A protein surface that mixes hydrocarbon side chains with exposed backbone poses a double chemical problem. A binder can gain by covering the nonpolar parts, but any peptide group it buries gives up water and needs a new hydrogen-bond partner. The site considered here is such a surface, formed from strands and the helices and loops beside them, on a VapC family toxin of a type II toxin-antitoxin system from Leptospira interrogans.

The target sequence is: MIKSIALDTSAYSSFARGNSQIAGLVQQASYICIPFVVLGELRAGFLGGNQMQSNERNLMKFLNDQRVIILHSDDQTSHHYARIYIYLRKRGITIPQNDLWIAALIAQYNIKLCTTDKHFENIEFLNIEKIDND

The starting design, a minibinder of 63 residues, is: MQTEDDEDANIFRILMSAYRRVKASLESGHHSHFNRNQFRKLRKQFRDFLDARGLEELFPLLQ

The predicted pose of the binder on its target:
């Protein structure tokens, strides 16, 4: 049984498109966390497309769900960020900056992250639920 | 795999952090429909979390 999961931008987008794997995880979880930076990425994508008002309405509906919690960064997040940065640097790996902040939050709160993004596989101590792209 | 107690401790920290942030925003005068709705939701989430675990006496400390 999964008590809490986190969604990155890729997992939320897959959920919104009706991906059955992520839909099952969302249905089973007691708490669904979404990092604040993911909201910025989603909204940037909405503004770049033709359906921004509909997409924003759907996001607001999701954020108002009784089980959904927005994760914000704080002072402790910066320490996790720095540790993960050095971990990746020692391995010769770079990832997008927003992914690094997401990883920092996941490490800080020890949450399972649902994602289709393989970048997180490089951070072996994170709890990752890889979502298949259909 | 995390133990049940570890997951509860993590959830408690997540709820506390989210609740405190929205509460501070409202106390600073940053009112919006979204912030008020988030505050009501987080209070209920936190109360329900504590009640389910027999920790209801902690809820007044969040006020």
């Amino acid at each position: 049984m999964i008590k809490s999961i986190a969604l990155d931008t890729s997992a939320y987008s897959s959920f919104a498109r009706g991906n059955s794997q992520i839909a099952g995880l969302v249905q089973q979880a007691s708490y669904i966390c979404i990092p604040f930076v993911v909201l910025g990425e989603l909204r940037a994508g909405f503004l770049g497309g033709n359906q921004m008002q509909s997409n924003e309405r759907n996001l607001m509906k999701f954020l108002n769900d009784q089980r959904v919690i927005i994760l914000h960064s704080d002072d402790q997040t910066s320490h996790h960020y720095a540790r993960i940065y050095i971990y990746l640097r020692k391995r010769g790996i770079t990832i997008p900056q927003n992914d690094l902040w997401i990883a920092a939050l996941i490490a800080q709160y020890n949450i399972k992250l649902c994602t289709t993004d393989k970048h997180f596989e490089n951070i072996e101590f994170l709890n990752i639920e890889k979502i298949d792209n259909d | 795999m995390q133990t049940e107690d570890d997951e509860d401790a993590n959830i408690f920290r997540i709820l506390m952090s989210a609740y405190r942030r929205v509460k501070a925003s409202l106390e600073s005068g940053h009112h919006s429909h979204f912030n008020r709705n988030q505050f009501r939701k987080l209070r209920k989430q936190f109360r329900d979390f504590l009640d389910a675990r027999g920790l209801e006496e902690l809820f007044p400390l969040l006020q």

All the structures and outcomes that follow are computed predictions, and none is a laboratory measurement.

The binder meets the target with two helices. On the first, Ile11, Ile14 and Leu15 cover a largely nonpolar patch that includes the target's Tyr31, Cys33, Ile69 and Leu71. On the second, Phe34 rests against the target's Met60, Leu63 and Ile70, while Lys41 hydrogen-bonds to the target backbone at Leu63, Asp65 and Val68. Each design makes one substitution in the template, meaning the best design so far, and is compared with it. The starting design is the first template.

We begin by changing Leu15 to Ser in the binder's first helix, which gives a poorer predicted binder. Leucine lies against the target's Tyr31 and Ile69, both on strands, whereas serine only grazes Ile69. A small, polar side chain probably leaves this hydrophobic surface poorly covered. New contacts appear elsewhere, from the binder's Gln38 to the target's Asn64 and from Gln45 to Tyr31 and Ile69, but evidently they do not compensate. The template keeps its leucine.

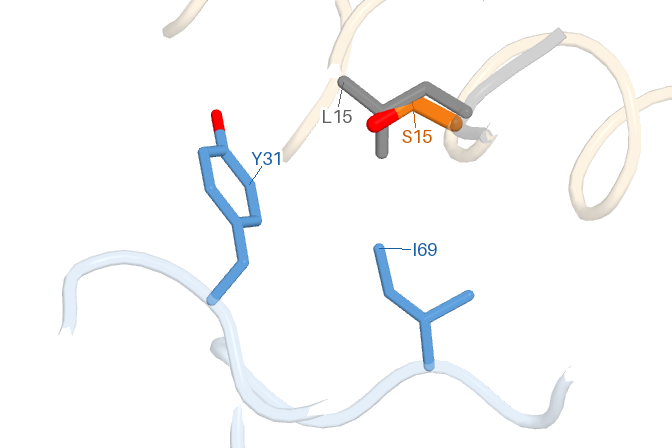
Leu15 to Ser beside the target's Tyr31 and Ile69, with the old side chain in gray, the new one in orange and target residues in blue. These views use one predicted model apiece and draw its polar contacts as dashes; a bond that most other predictions lack is treated as absent in the text.

With Gln2 to Leu, in the loop at the binder's N terminus, predicted binding is unchanged. Glutamine hydrogen-bonds to the backbone of the target's Asn110, and leucine finds no lasting partner. A hydrogen bond made from a chain end may be worth little, since such segments tend to be mobile and water can serve equally well. A tie does not replace the template, so Gln2 stays.

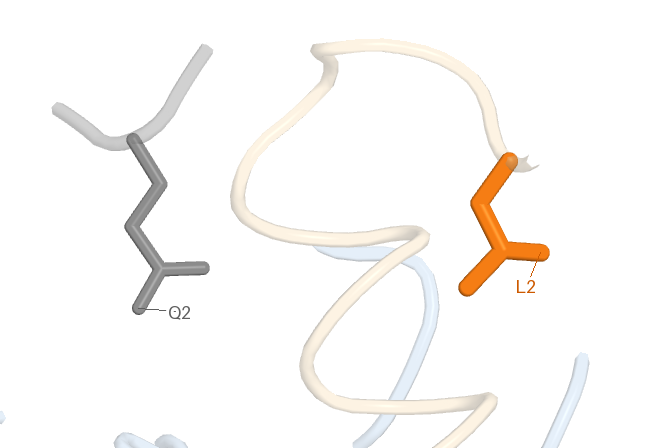
Gln2 to Leu, with the old binder overlaid on the new pose and no target residue near enough to be drawn.

The design with Arg21 to Tyr, in the first helix, scores level with the template. Arginine lies along the target's His72 and hydrogen-bonds to the backbone of Ser73. Tyrosine keeps the His72 contact and gives up the bond. Both side chains have a flat group suited to lying against a histidine, which may explain why they are interchangeable here. The substitution is not kept.

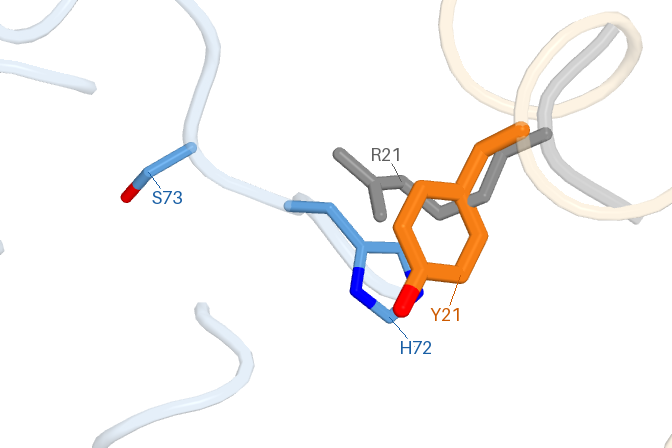
Arg21 to Tyr beside the target's His72 and Ser73.

Changing Leu42 to Tyr, in the second helix, increases predicted affinity. Leucine only brushes the target's Ile69. Tyrosine settles against that side chain and also hydrogen-bonds to the backbone of Ile70. Its ring offers a broad nonpolar face, and the hydroxyl at its tip can pair with a peptide group, so one residue plausibly answers both needs of this strand. Tyr42 becomes part of the template.

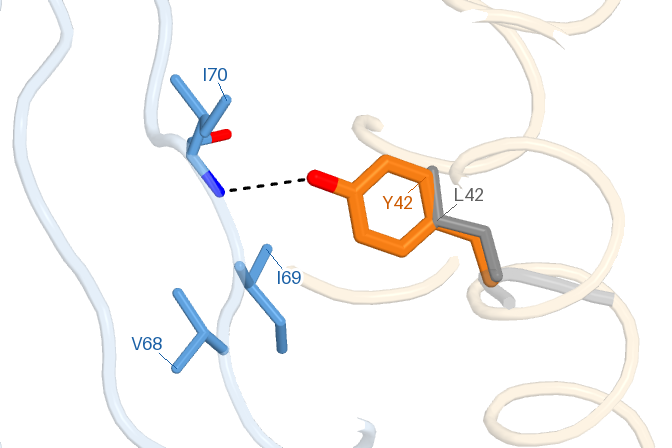
Leu42 to Tyr beside the target's Val68, Ile69 and Ile70.

Notice that contact between the binder's Glu4 and the target's Lys3 has diminished in every design so far, whatever the outcome. A change that accompanies a loss, a tie and a gain alike is a poor explanation for any of them.

Next, Arg13 to Lys in the first helix leaves predicted affinity about the same. Arginine leans on the target's Tyr109 and hydrogen-bonds to the backbone of Gln108. Lysine preserves the positive charge and the contact with the ring, but not the hydrogen bond, which therefore seems to contribute little. The template retains Arg13.

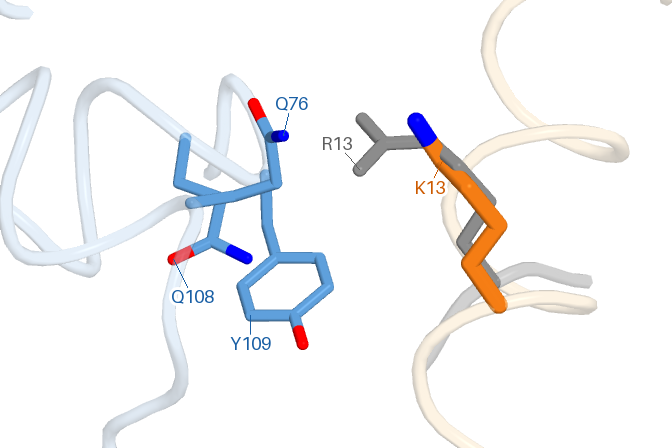
Arg13 to Lys, shown with the target's Gln76, Gln108 and Tyr109.

The design carrying Gln45 to Met, in the second helix, is a better predicted binder. In the template, glutamine touches the target's Tyr31 and hydrogen-bonds to the backbone of Gln66. Methionine gives up that bond and spreads its contact over Tyr31, Gln66, Arg67 and Ile69. It is similar in length to glutamine, but flexible and nonpolar, so it can fit against a ring, a branched hydrocarbon and the aliphatic stems of polar residues. The wider coverage appears to outweigh the lost bond. The template now holds both Tyr42 and Met45.

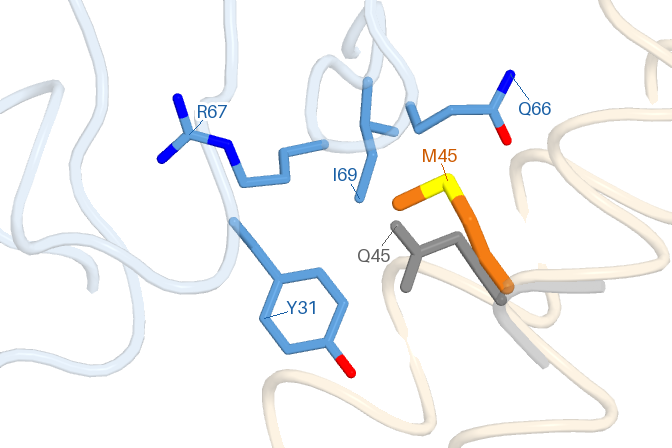
Gln45 to Met among the target's Tyr31, Gln66, Arg67 and Ile69.

Ala9 to Glu, in the first helix, makes no appreciable difference to predicted binding. Neither residue has a persistent contact with the target, so the added carboxylate presumably stays in water. The neighboring Asn10 loses a hydrogen bond to the backbone of the target's Tyr109, without evident cost. Ala9 remains.

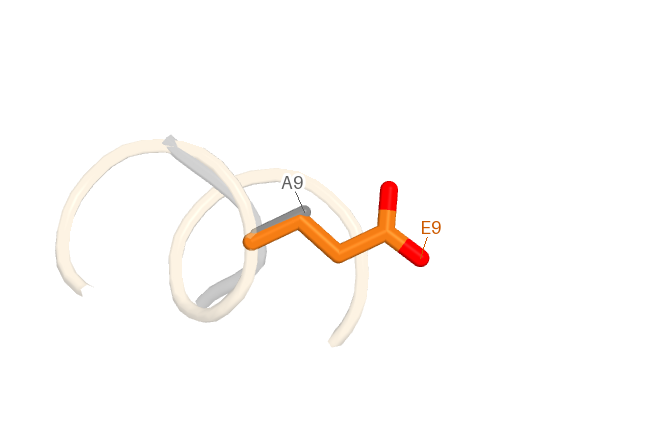
Ala9 to Glu, with no target residue close enough to appear.

After Ile11 to Val, in the same helix, predicted affinity is again comparable to the template's. Isoleucine reaches the target's Lys3 and Tyr31, while valine, one carbon smaller, keeps only Tyr31. Hydrogen bonds also shift: the binder's Gln2, Asn10 and Ser17 gain bonds to the target's Asn110 or Tyr109, while Glu7 and Asn10 lose theirs to the backbone of Lys3 and Tyr109, respectively. Modest trimming may be tolerated because the side chain stays nonpolar and still meets the tyrosine. Isoleucine is retained.

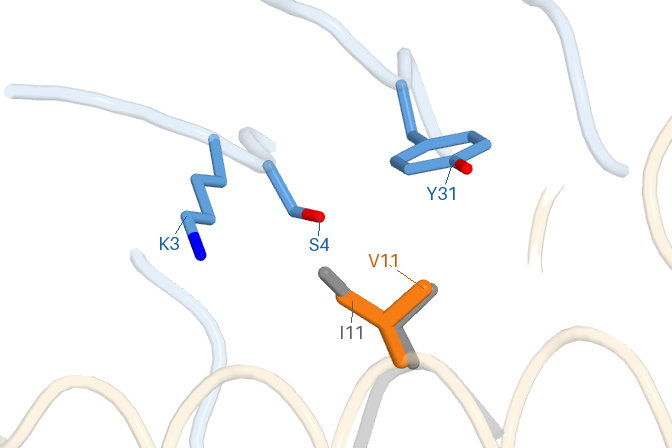
Ile11 to Val, shown with the target's Lys3, Ser4 and Tyr31.

Arg21 to Tyr returns, this time on the template with Tyr42 and Met45, and predicted binding is unchanged. As before, the ring stays against the target's His72 and the bond to the Ser73 backbone disappears. Nearby, the binder's Ser17 picks up a hydrogen bond to the target's Tyr109. The substitution is thus neutral in both backgrounds, and the template stands.

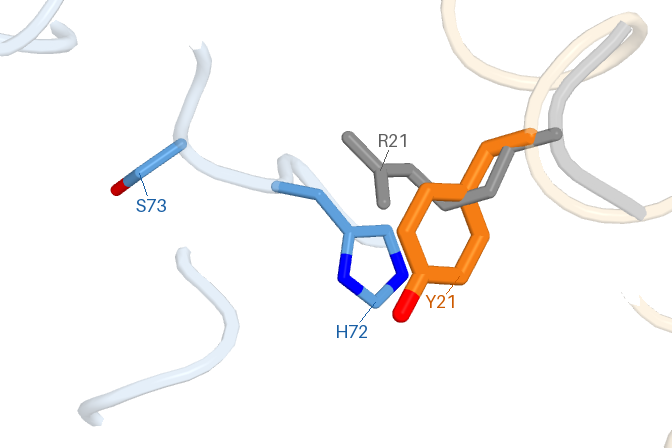
Arg21 to Tyr on the updated template, next to the target's His72 and Ser73.

A design with Val22 to Thr, in the first helix, scores alongside the template. Threonine has nearly the shape of valine, with a hydroxyl in place of a methyl group, and neither engages the target consistently. Added polarity away from the interface has no evident effect, and Val22 is left in place.

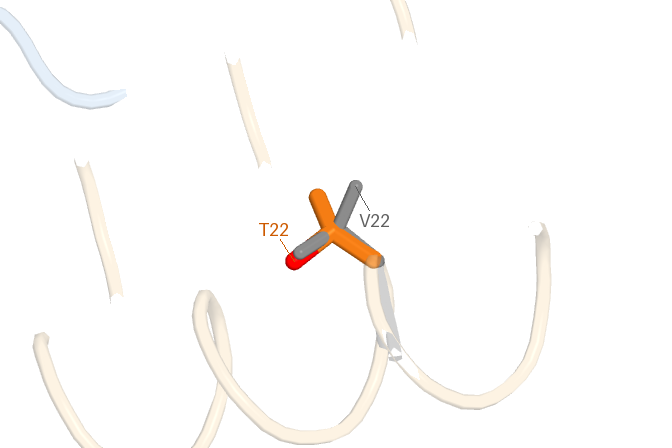
Val22 to Thr, with no target residue within drawing range.

When Gln2 to Leu is repeated on the current template, predicted affinity holds steady. Here the glutamine already lacks a stable contact with the target, and leucine makes none either. Its earlier bond to the target's Asn110 comes and goes between models, which fits a loosely held terminus. The substitution is again set aside.

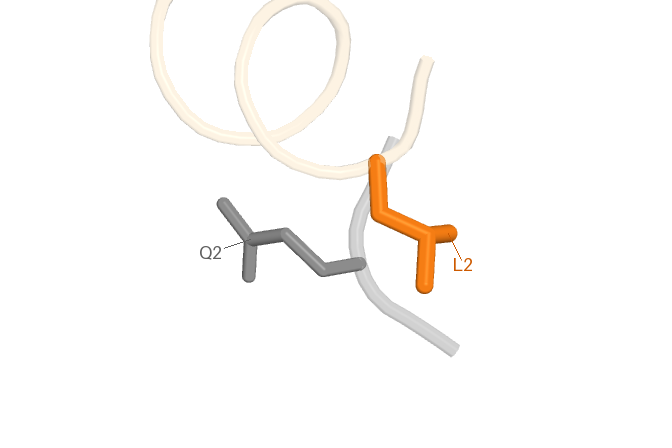
Gln2 to Leu on the updated template, with no target residue nearby to draw.

Replacing Arg13 with Leu produces an equivalent predicted binder. Leucine loses the hydrogen bond to the backbone of the target's Gln108 but still lies against Tyr109. Unlike lysine, it also removes the positive charge, so the charge seems no more necessary than the bond. The template is not altered.

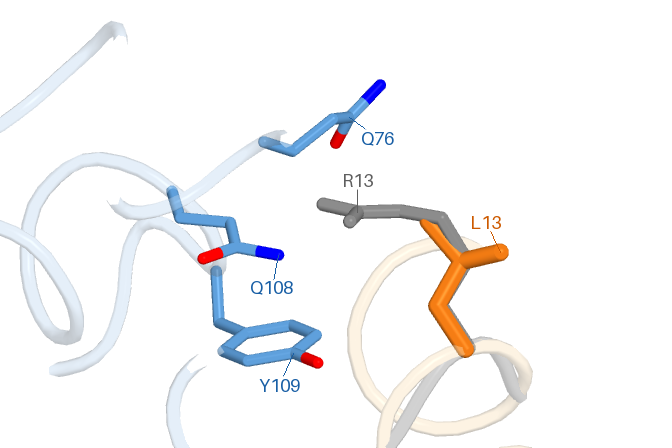
Arg13 to Leu near the target's Gln76, Gln108 and Tyr109.

For Arg13 to Met, predicted binding is likewise unchanged. Methionine keeps the contact with the target's Tyr109 and lacks the bond to Gln108, while the binder's Gln2 regains its bond to the Asn110 backbone. Arginine, lysine, leucine and methionine all offer a stretch of hydrocarbon to the tyrosine ring, and that may be all this position asks. Arg13 is carried on.

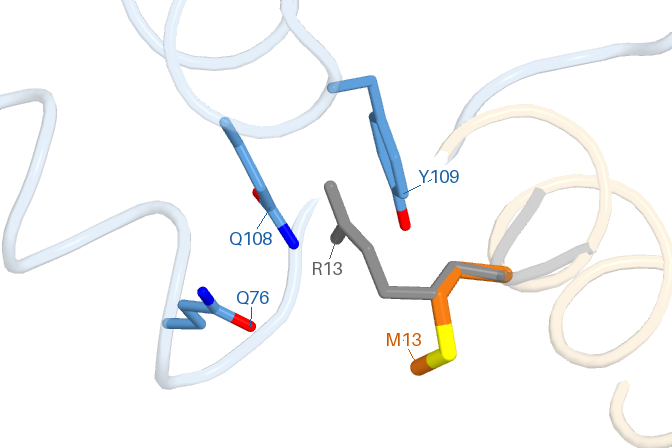
Arg13 to Met near the target's Gln76, Gln108 and Tyr109.

With Phe34 to Val, in the second helix, predicted affinity is lower. The phenyl ring fits against the target's Met60 and Leu63, on a helix, and Ile70, on a strand. Valine holds no contact with any of them. Since both residues are hydrophobic, the likely difference is reach: valine is too short to cover this cluster. The template keeps Phe34.

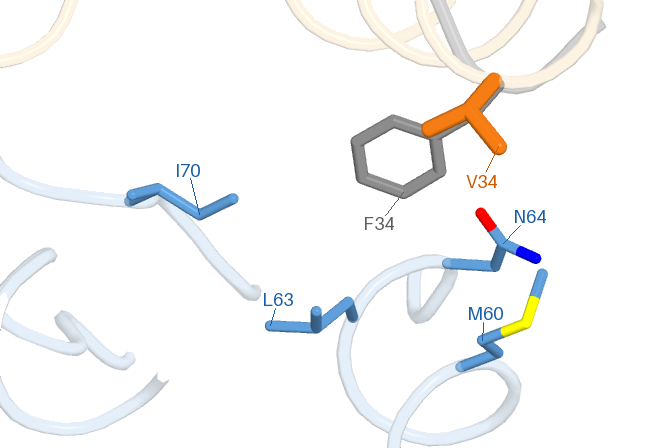
Phe34 to Val, shown with the target's Met60, Leu63, Asn64 and Ile70.

The design with Phe49 to Leu, farther along the second helix, scores below the template. Phenylalanine only skims the target's Tyr31, and leucine skims Tyr31 and Ile2, so the direct contacts do not explain the result. Larger changes occur on the binder's first helix, where Glu7 loses its hold on the target's Lys3, Asp8 loses its salt bridge to that lysine, and Ile11 gains contact with the target's Ile2. Phe49 may help position the binder's helices, though this is only an inference. Phenylalanine stays.

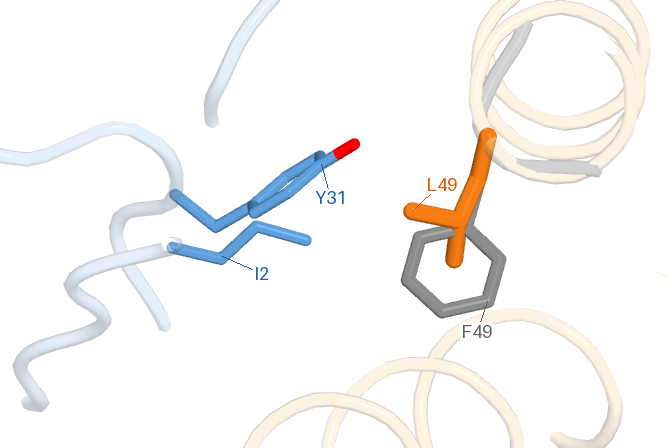
Phe49 to Leu beside the target's Ile2 and Tyr31.

Arg21 to Phe neither raises nor lowers predicted affinity appreciably. Like tyrosine, phenylalanine lies against the target's His72 without bonding to Ser73, and the binder's Ser17 again bonds to the target's Tyr109. A ring with or without a hydroxyl apparently serves as well as arginine, so the template is left as it is.

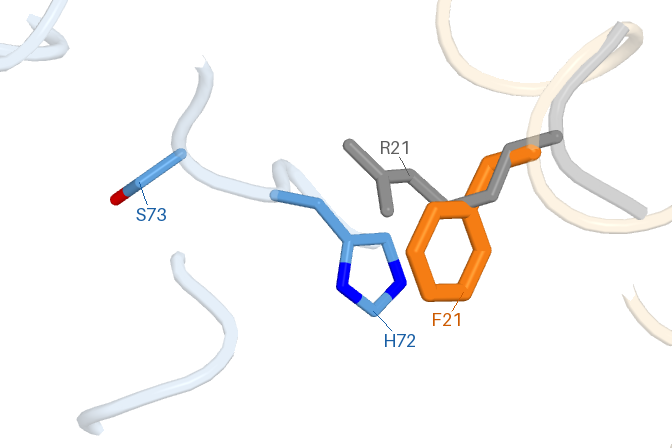
Arg21 to Phe beside the target's His72 and Ser73.

Changing Arg53 to Gln, in the second helix, gives a design that scores on a par with the template. Arginine places a positive charge near the target's Lys3, and glutamine removes this pairing without forming any contact of its own. One might expect a benefit, but repulsion between flexible side chains can be weak when water screens it. The substitution is not adopted.

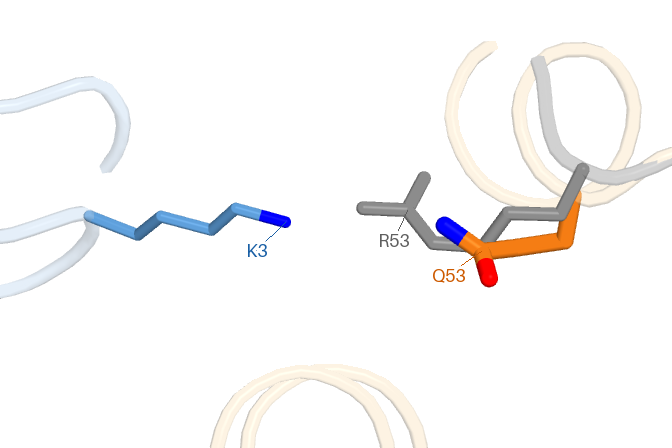
Arg53 to Gln near the target's Lys3.

The best design overall combines Leu42 to Tyr with Gln45 to Met. It is a far better predicted binder than the starting design, and its interface is modelled with confidence.

Its sequence is: MQTEDDEDANIFRILMSAYRRVKASLESGHHSHFNRNQFRKYRKMFRDFLDARGLEELFPLLQ

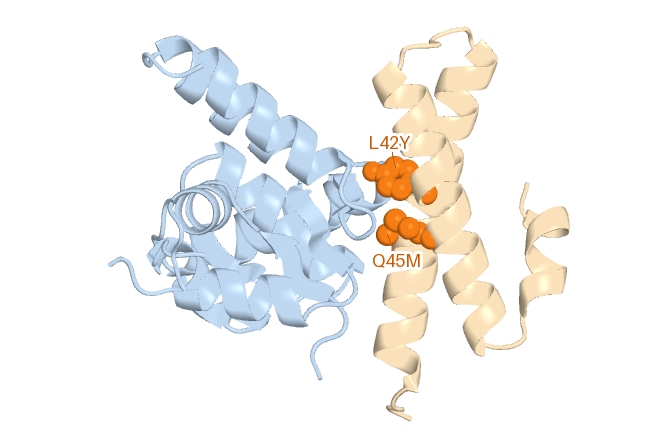
The final complex, with the target in pale blue, the binder in pale orange and the side chains that differ from the start as orange spheres.

The predictions favor a binder that covers the target's nonpolar surface around Tyr31 and Ile69. That calls for a substantial hydrophobic side chain such as leucine at binder position 15, a tyrosine at 42 that covers Ile69 while bonding to the Ile70 backbone, and a long, flexible, nonpolar methionine at 45. They also favor the reach of phenylalanine at 34, against the target's Met60, Leu63 and Ile70, and phenylalanine at 49, perhaps for indirect support. The binder's Ile14 and Lys41 are extensively engaged as well, though no substitution tests them.

Other positions are more permissive. Binder position 11 accepts isoleucine or valine, 13 accepts several side chains that can lie against the target's Tyr109, and 21 accepts arginine or an aromatic ring against His72. The substitutions at 2, 9, 22 and 53 bring no predicted gain. The changes to avoid, by these predictions, are a small polar residue at 15, smaller aliphatic residues at 34 and 49, and giving up nonpolar coverage at 45 for the sake of a hydrogen bond.